Client: The target is a Rieske (2Fe-2S) domain protein from Actinomycetes: MTDQQPIDVLAIDVLAAADLGDGDAHTVPAKLTGWSDAITVFRDGDTYYALDDTCPHEKASLGEGWLENGEIECPLHQSRFSLKTGAVTCLPATRNARTHKVEAIAGRLWLTPGQSPTDAG

The starting nanobody, numbered sequentially rather than by an antibody scheme, is: EVQLVESGGGLVQAGESLRLSCAASGSTSGIAKMGWYRQPPGKQREGVAAIFSSGNIYYAESVKGRFAISKANAKNTVYLQMNSLRPEDTAVYYCKVNWKGRTYWGQGTQVTVSS

A model of the two together, with the target as the first chain:
């Protein structure tokens, strides 16, 4: 069953931090992480965030969306989601995007699927 | 800061073509994505096409096969070739750029397609 929640999930080295520019996104395939969806890592200023890549409203890639003011806008129907919390902030979507932990360690970005970004410390 | 200058709009008949261009100037290092939105009369602005710095391209379903986005990297200019235009393509077309976590918009150019 599943719940593949965090007990056995390891952090995955996904890219060099220098390779992700401010405002850019990098989508990590589900095959690499074992997660149920691809996960996109976003950079906003000096902070990194990660969300499931599939927009909760429609099958569109959030990694192909438009980043502004801490939110990502789905490219298909312009729903918006908080990068920090995944919370939907603009219709038509009504379901939140799922967040994951990402950390910059020694110049590399490490992704931990399914783990809360603030509680994993 | 990024400044955007759009051009190429106009009045055409259904089935004709137009080419829009948008030149980005100012602090253009680090542009992640360039693209186009449009606002039809009385409707909300909607995405049309975009091209990422990686070269990946997105099109709205309503324009696939008719519109083509491209860019001239040396000039930080994005183009939208619009073929087989239809009256429902009538809109103000806006250039949009993501630069360093911020979005910048052009002033818009009117495209009117008469039947």
């Amino acid at each position: 069953m599943t719940d593949q929640q965090p007990i056995d999930v390891l952090a995955i080295d996904v890219l060099a931090a220098a390779d992700l520019g401010d405002g850019d996104a990098h989508t990590v395939p589900a095959k690499l992480t074992g997660w149920s969806d691809a996960i996109t890592v976003f950079r906003d200023g000096d902070t990194y965030y990660a969300l499931d890549d599939t927009c909760p409203h429609e099958k569109a890639s959030l990694g192909e969306g438009w980043l502004e003011n801490g939110e990502i806008e789905c490219p298909l129907h312009q729903s918006r989601f908080s990068l920090k919390t995944g919370a939907v902030t603009c219709l038509p979507a009504t379901r939140n995007a799922r967040t994951h932990k990402v950390e910059a360690i020694a110049g590399r970005l490490w992704l931990t699927p399914g783990q809360s970004p603030t509680d994993a410390g | 800061e990024v400044q955007l200058v759009e051009s190429g709009g106009g009045l055409v008949q259904a089935g004709e073509s137009l080419r829009l261009s948008c030149a980005a100037s100012g602090s253009t290092s680090g542009i992640a994505k360039m693209g186009w939105y449009r606002q039809p009369p009385g409707k909300q602005r909607e995405g049309v096409a975009a091209i990422f710095s990686s070269g990946n391209i997105y099109y709205a379903e309503s324009v696939k096969g008719r519109f083509a986005i491209s860019k001239a990297n040396a000039k930080n200019t994005v183009y939208l070739q619009m073929n087989s235009l239809r009256p429902e393509d009538t809109a103000v077309y806006y250039c949009k750029v993501n630069w360093k976590g911020r979005t910048y918009w052009g002033q818009g150019t009117q495209v009117t397609v008469s039947s």

Consultant: Every structure and binding effect here is a prediction, and none is measured.

Client: Binder Tyr58 in CDR2 rests on target Pro75, while Asn98 in CDR3 contacts Trp66 and hydrogen-bonds to the Leu67 backbone. Does binding rise after Y58Q plus N98V?

Consultant: No, it is predicted to fall, so the starting design remains the reference. The mutant has no reliable placement. Losing the aromatic ring or the hydrogen bond could matter, but the mutations can't be separated.

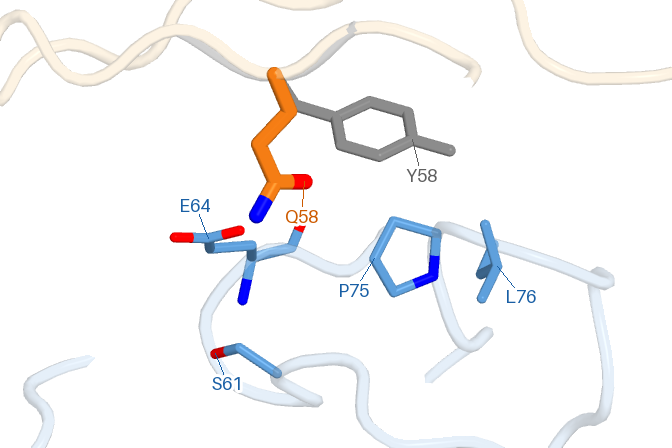
Y58Q, laid onto the reference pose near Ser61, Glu64, Pro75 and Leu76, with the old side chain gray, the new one orange and target residues blue. Throughout, dashed lines are the polar contacts of just the one model drawn; a bond that most other predictions lack is treated as absent in the text.

Client: Binder Lys33 in CDR1 lies against target Trp66 and hydrogen-bonds to the Glu64 and Gly65 backbone. Would you expect K33P to destabilise the complex?

Consultant: Yes, it is likely destabilised, and the binding mode becomes uncertain. Proline cannot donate hydrogen bonds, which this version of the interface may depend on.

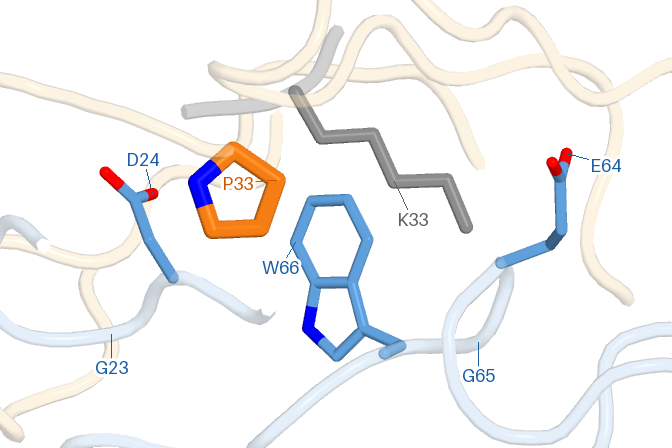
K33P near target Glu64, Gly65 and Trp66.

Client: If N98P alone replaced the binder residue touching target Trp66 and the Leu67 backbone, would binding suffer?

Consultant: Yes, predicted binding suffers, with no clear docking position. Proline removes the side-chain amide and may restrict the shape of CDR3.

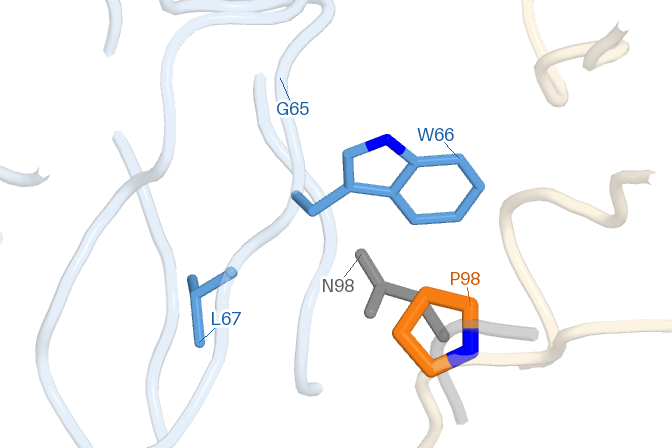
N98P near target Gly65, Trp66 and Leu67.

Client: Binder Gly35 in CDR1 and Val97 in CDR3 only graze target Trp66. Will G35S with V97P let the binder engage more strongly?

Consultant: No, less strongly in the prediction, and the new contacts are uncertain. Serine might crowd Trp66, or proline might disturb the base of CDR3.

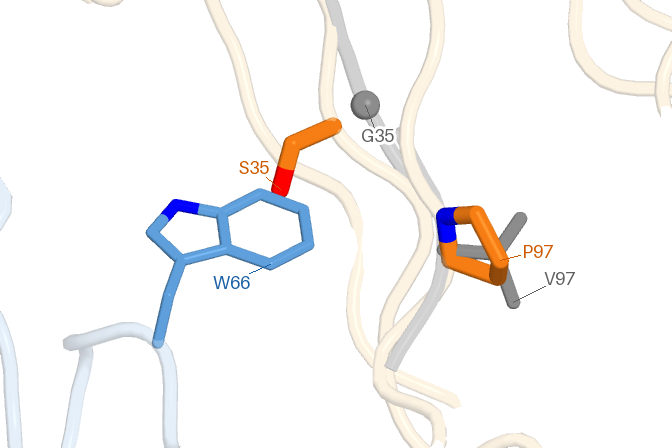
G35S and V97P, laid onto the reference pose beside target Trp66.

Client: Binder Phe52 in CDR2 leans on target Glu64, and Asn98 still meets Trp66 and Leu67. Does binding rise after F52A plus N98G?

Consultant: Yes, predicted binding rises, and this mutant becomes the reference. Ala52 still touches Glu64, while Gly98 only brushes Trp66. Binder Lys33 loses its hydrogen bond to the Glu64 backbone, but Ser54 and Asn56 now hydrogen-bond to Glu64. Removing the ring may let CDR2 close around that acid, though neither mutation can be credited alone.

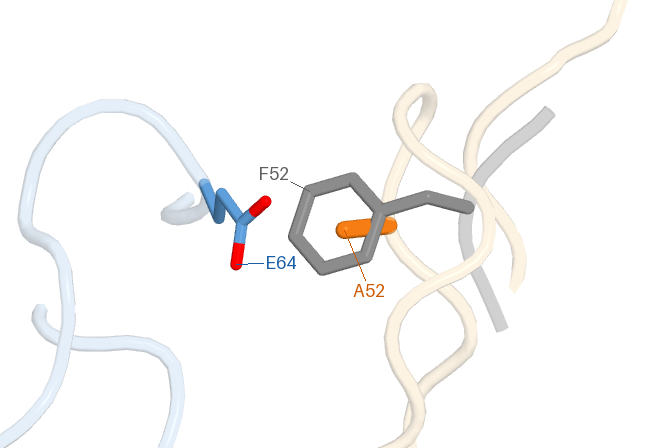
F52A beside target Glu64, with the old binder laid onto the new pose.

Client: Would you expect V97F, where the binder just skims target Trp66, to destabilise the complex?

Consultant: No, stability likely stays the same, so Val97 is kept. Phenylalanine hardly reaches Trp66 either, suggesting that the extra bulk misses the interface.

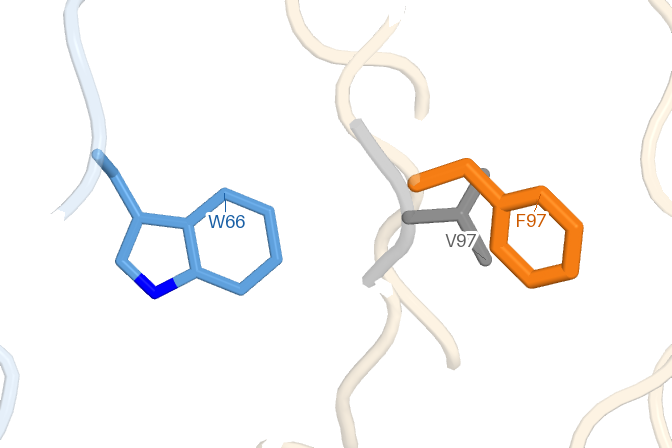
V97F near target Trp66.

Client: Binder Lys33 now contacts target Gly65 and Trp66, hydrogen-bonding to the Gly65 backbone. If K33H were made, would binding suffer?

Consultant: No, it is predicted to hold steady, and the reference is unchanged. Histidine sits against Glu64 and Trp66 and hydrogen-bonds to the Glu64 and Gly65 backbone. Lysine's full positive charge seems dispensable.

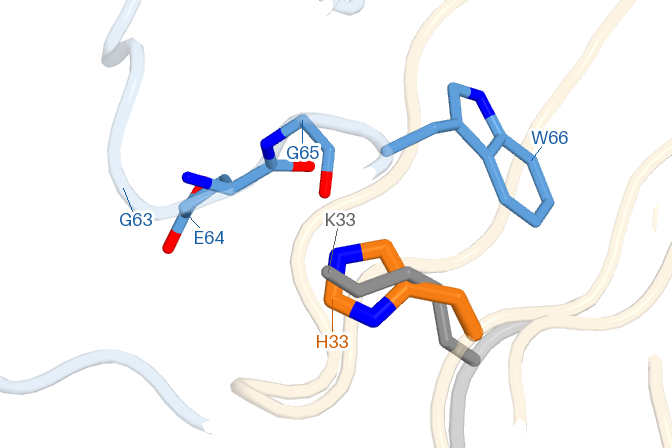
K33H near target Glu64, Gly65 and Trp66.

Client: Binder Thr103 in CDR3 touches target Trp66 and hydrogen-bonds to Glu68. Will T103R give stronger engagement?

Consultant: No, modelled engagement is weaker. Arginine lies against Trp66 and Glu68, and binder Tyr58 picks up Ala60, but the Glu68 hydrogen bond disappears and no salt bridge replaces it. Arginine may be too long to pair with so close an acid.

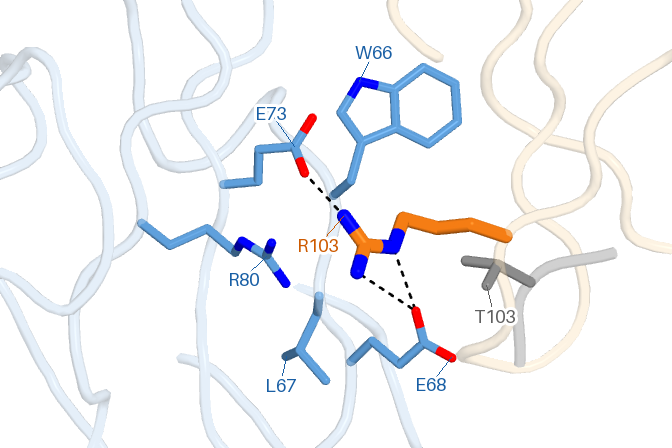
T103R near target Trp66, Glu68, Glu73 and Arg80.

Client: Binder Ser54 in CDR2 hydrogen-bonds to target Glu64. Does binding rise after S54T?

Consultant: Yes, it rises in the prediction, so Thr54 joins the reference. Threonine keeps the hydrogen bond and also presses against Glu64, probably through its added methyl group.

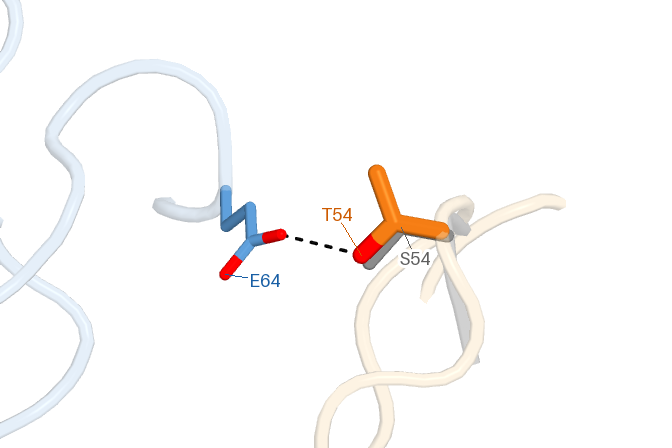
S54T beside target Glu64.

Client: In this reference, binder Lys33 touches target Trp66 and hydrogen-bonds to the Gly65 backbone. Would you expect K33P to destabilise the complex now?

Consultant: No, it is likely stabilised, and Pro33 is carried forward. Proline keeps the Trp66 contact, although the Gly65 hydrogen bond goes, as does a salt bridge between binder Lys96 and target Glu68. The same mutation hurt the starting design. Perhaps, with CDR2 now holding Glu64, lysine's hydrogen bonds matter less than a compact, rigid fit.

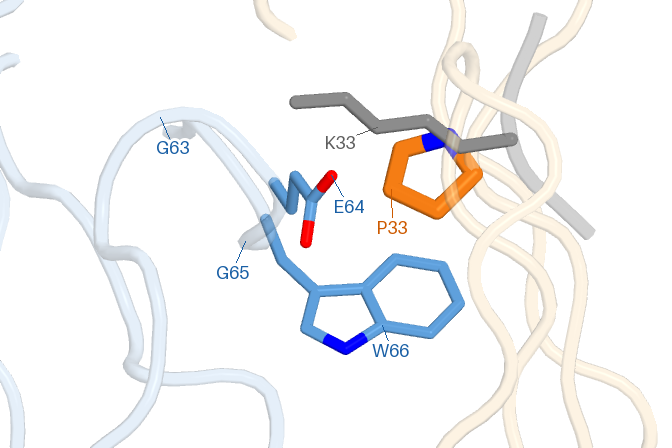
K33P near target Gly63, Glu64, Gly65 and Trp66.

Client: Binder Pro33 rests on target Trp66. If P33W were made, would binding suffer?

Consultant: Yes, predicted binding suffers badly, and no trustworthy complex emerges. Lysine and histidine both fit here earlier, but tryptophan's double ring is probably too large.

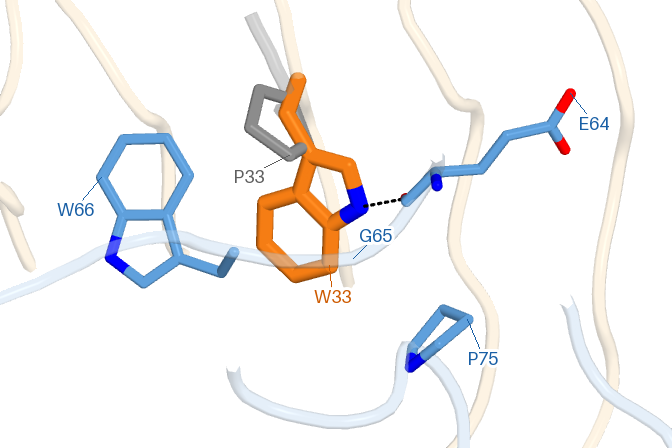
P33W near target Glu64, Gly65, Trp66 and Pro75.

Client: Binder Tyr59 in CDR2 makes only glancing contact with target Leu76. Will Y59K let the binder engage more strongly?

Consultant: No, about as strongly by the prediction, so Tyr59 stays. Lysine is just as marginal to Leu76, while binder Pro33 gains contact with Gly65. Position 59 seems too peripheral to matter much.

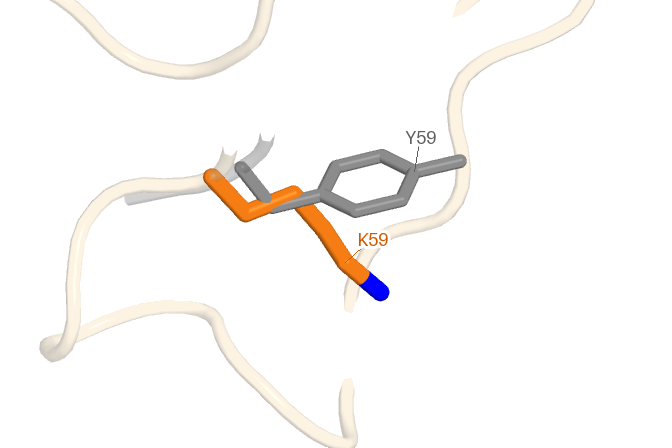
Y59K, with no target residue close enough to be drawn.

Client: Binder Ala52 sits against target Glu64. Does binding rise after A52V?

Consultant: No, computed binding falls sharply. Valine still touches Glu64, but binder Tyr37 loses a hydrogen bond to Trp66, and Tyr58 no longer packs against Glu64. The branched side chain may wedge the surfaces apart, so small size probably matters in this arrangement.

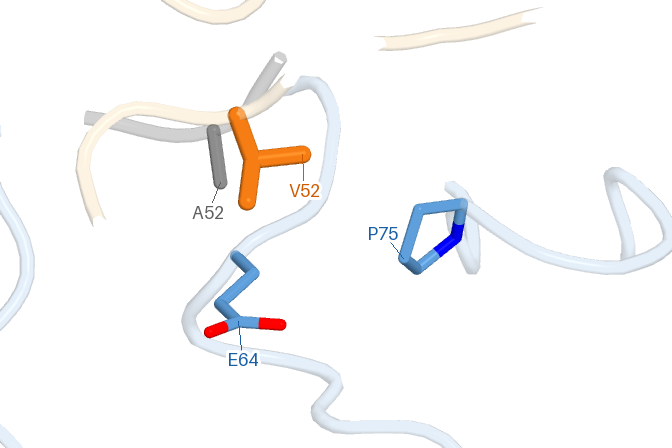
A52V near target Glu64 and Pro75.

Client: Binder Thr103 contacts target Trp66 and Glu68, hydrogen-bonding to the latter. Would you expect T103N to destabilise the complex?

Consultant: No, it is likely stabilised, and the reference takes Asn103. Those contacts persist, and the binder backbone here now hydrogen-bonds to Glu68 too. A short amide seems to suit this acid better than threonine or the long arginine.

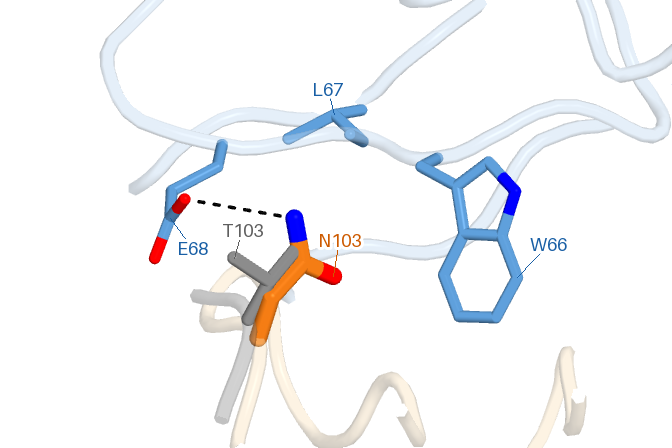
T103N near target Trp66, Leu67 and Glu68.

Client: Binder Thr54 both touches and hydrogen-bonds to target Glu64. If T54V were made, would binding suffer?

Consultant: Yes, it is expected to suffer. Valine keeps the packing but loses the hydrogen bond. Since the side chains are nearly the same shape, the hydroxyl is probably what counts.

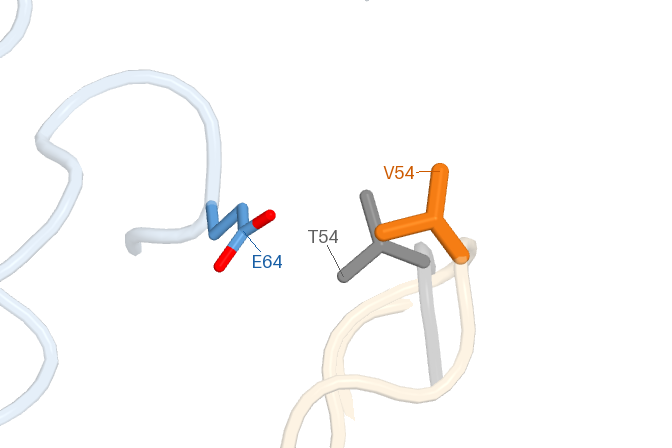
T54V beside target Glu64.

Client: Will P33Y, replacing the binder proline that lies on target Trp66, give stronger engagement?

Consultant: No, predicted engagement is far weaker, without a dependable binding mode. As with tryptophan, a large aromatic ring probably cannot fit here.

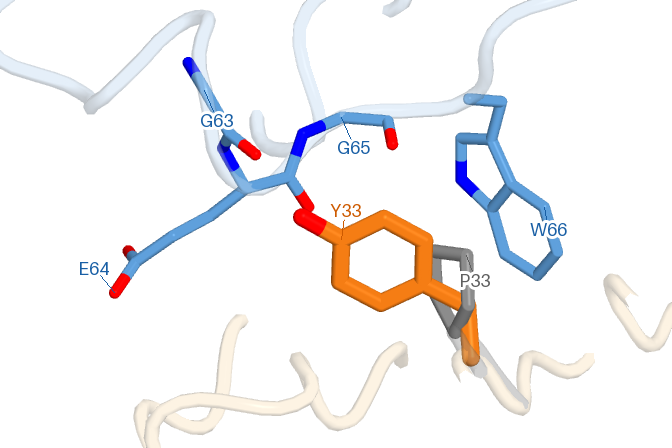
P33Y, laid onto the reference pose near target Glu64, Gly65 and Trp66.

Client: Which design is best overall?

Consultant: The one carrying K33P, F52A, S54T, N98G and T103N. Its predicted binding is far better than the starting design's, and its interface is modelled with confidence.

Its sequence is: EVQLVESGGGLVQAGESLRLSCAASGSTSGIAPMGWYRQPPGKQREGVAAIASTGNIYYAESVKGRFAISKANAKNTVYLQMNSLRPEDTAVYYCKVGWKGRNYWGQGTQVTVSS

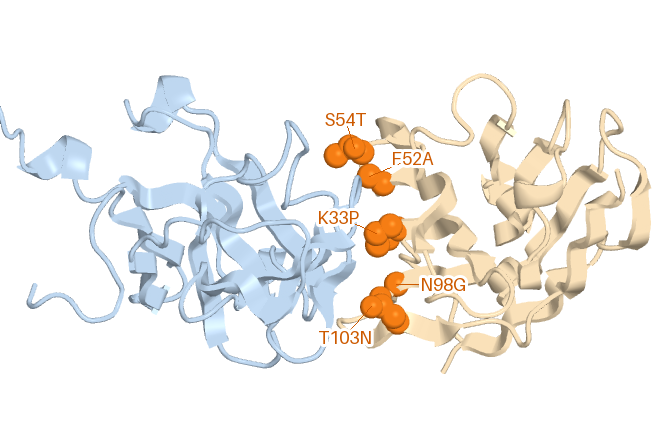
The final complex, with the target pale blue, the binder pale orange and side chains that differ from the start as orange spheres.

Client: What does this target want from a binder?

Consultant: The predictions favor a close fit around target Glu64 and Trp66. At Glu64, they favor a small residue at binder position 52 and hydrogen-bond donors around it: Thr54, Asn56 and Tyr58, whose ring also covers Ala60, Pro75 and Leu76.

Target Trp66 is enclosed by binder Pro33, Tyr37, Lys96 and Asn103, with proline favored only after the changes at 52, 54 and 98. Framework Tyr37 hydrogen-bonds to Trp66 and Glu73, and Lys96 forms a salt bridge with Glu73, though neither was varied. Target Glu68 is best met by a short polar residue at 103.

The predictions argue against large aromatics at 33, valine at 52, losing the hydroxyl at 54, arginine at 103 and proline at 98. On this acidic surface, they favor compact, well-placed hydrogen-bonding groups over added bulk or positive charge.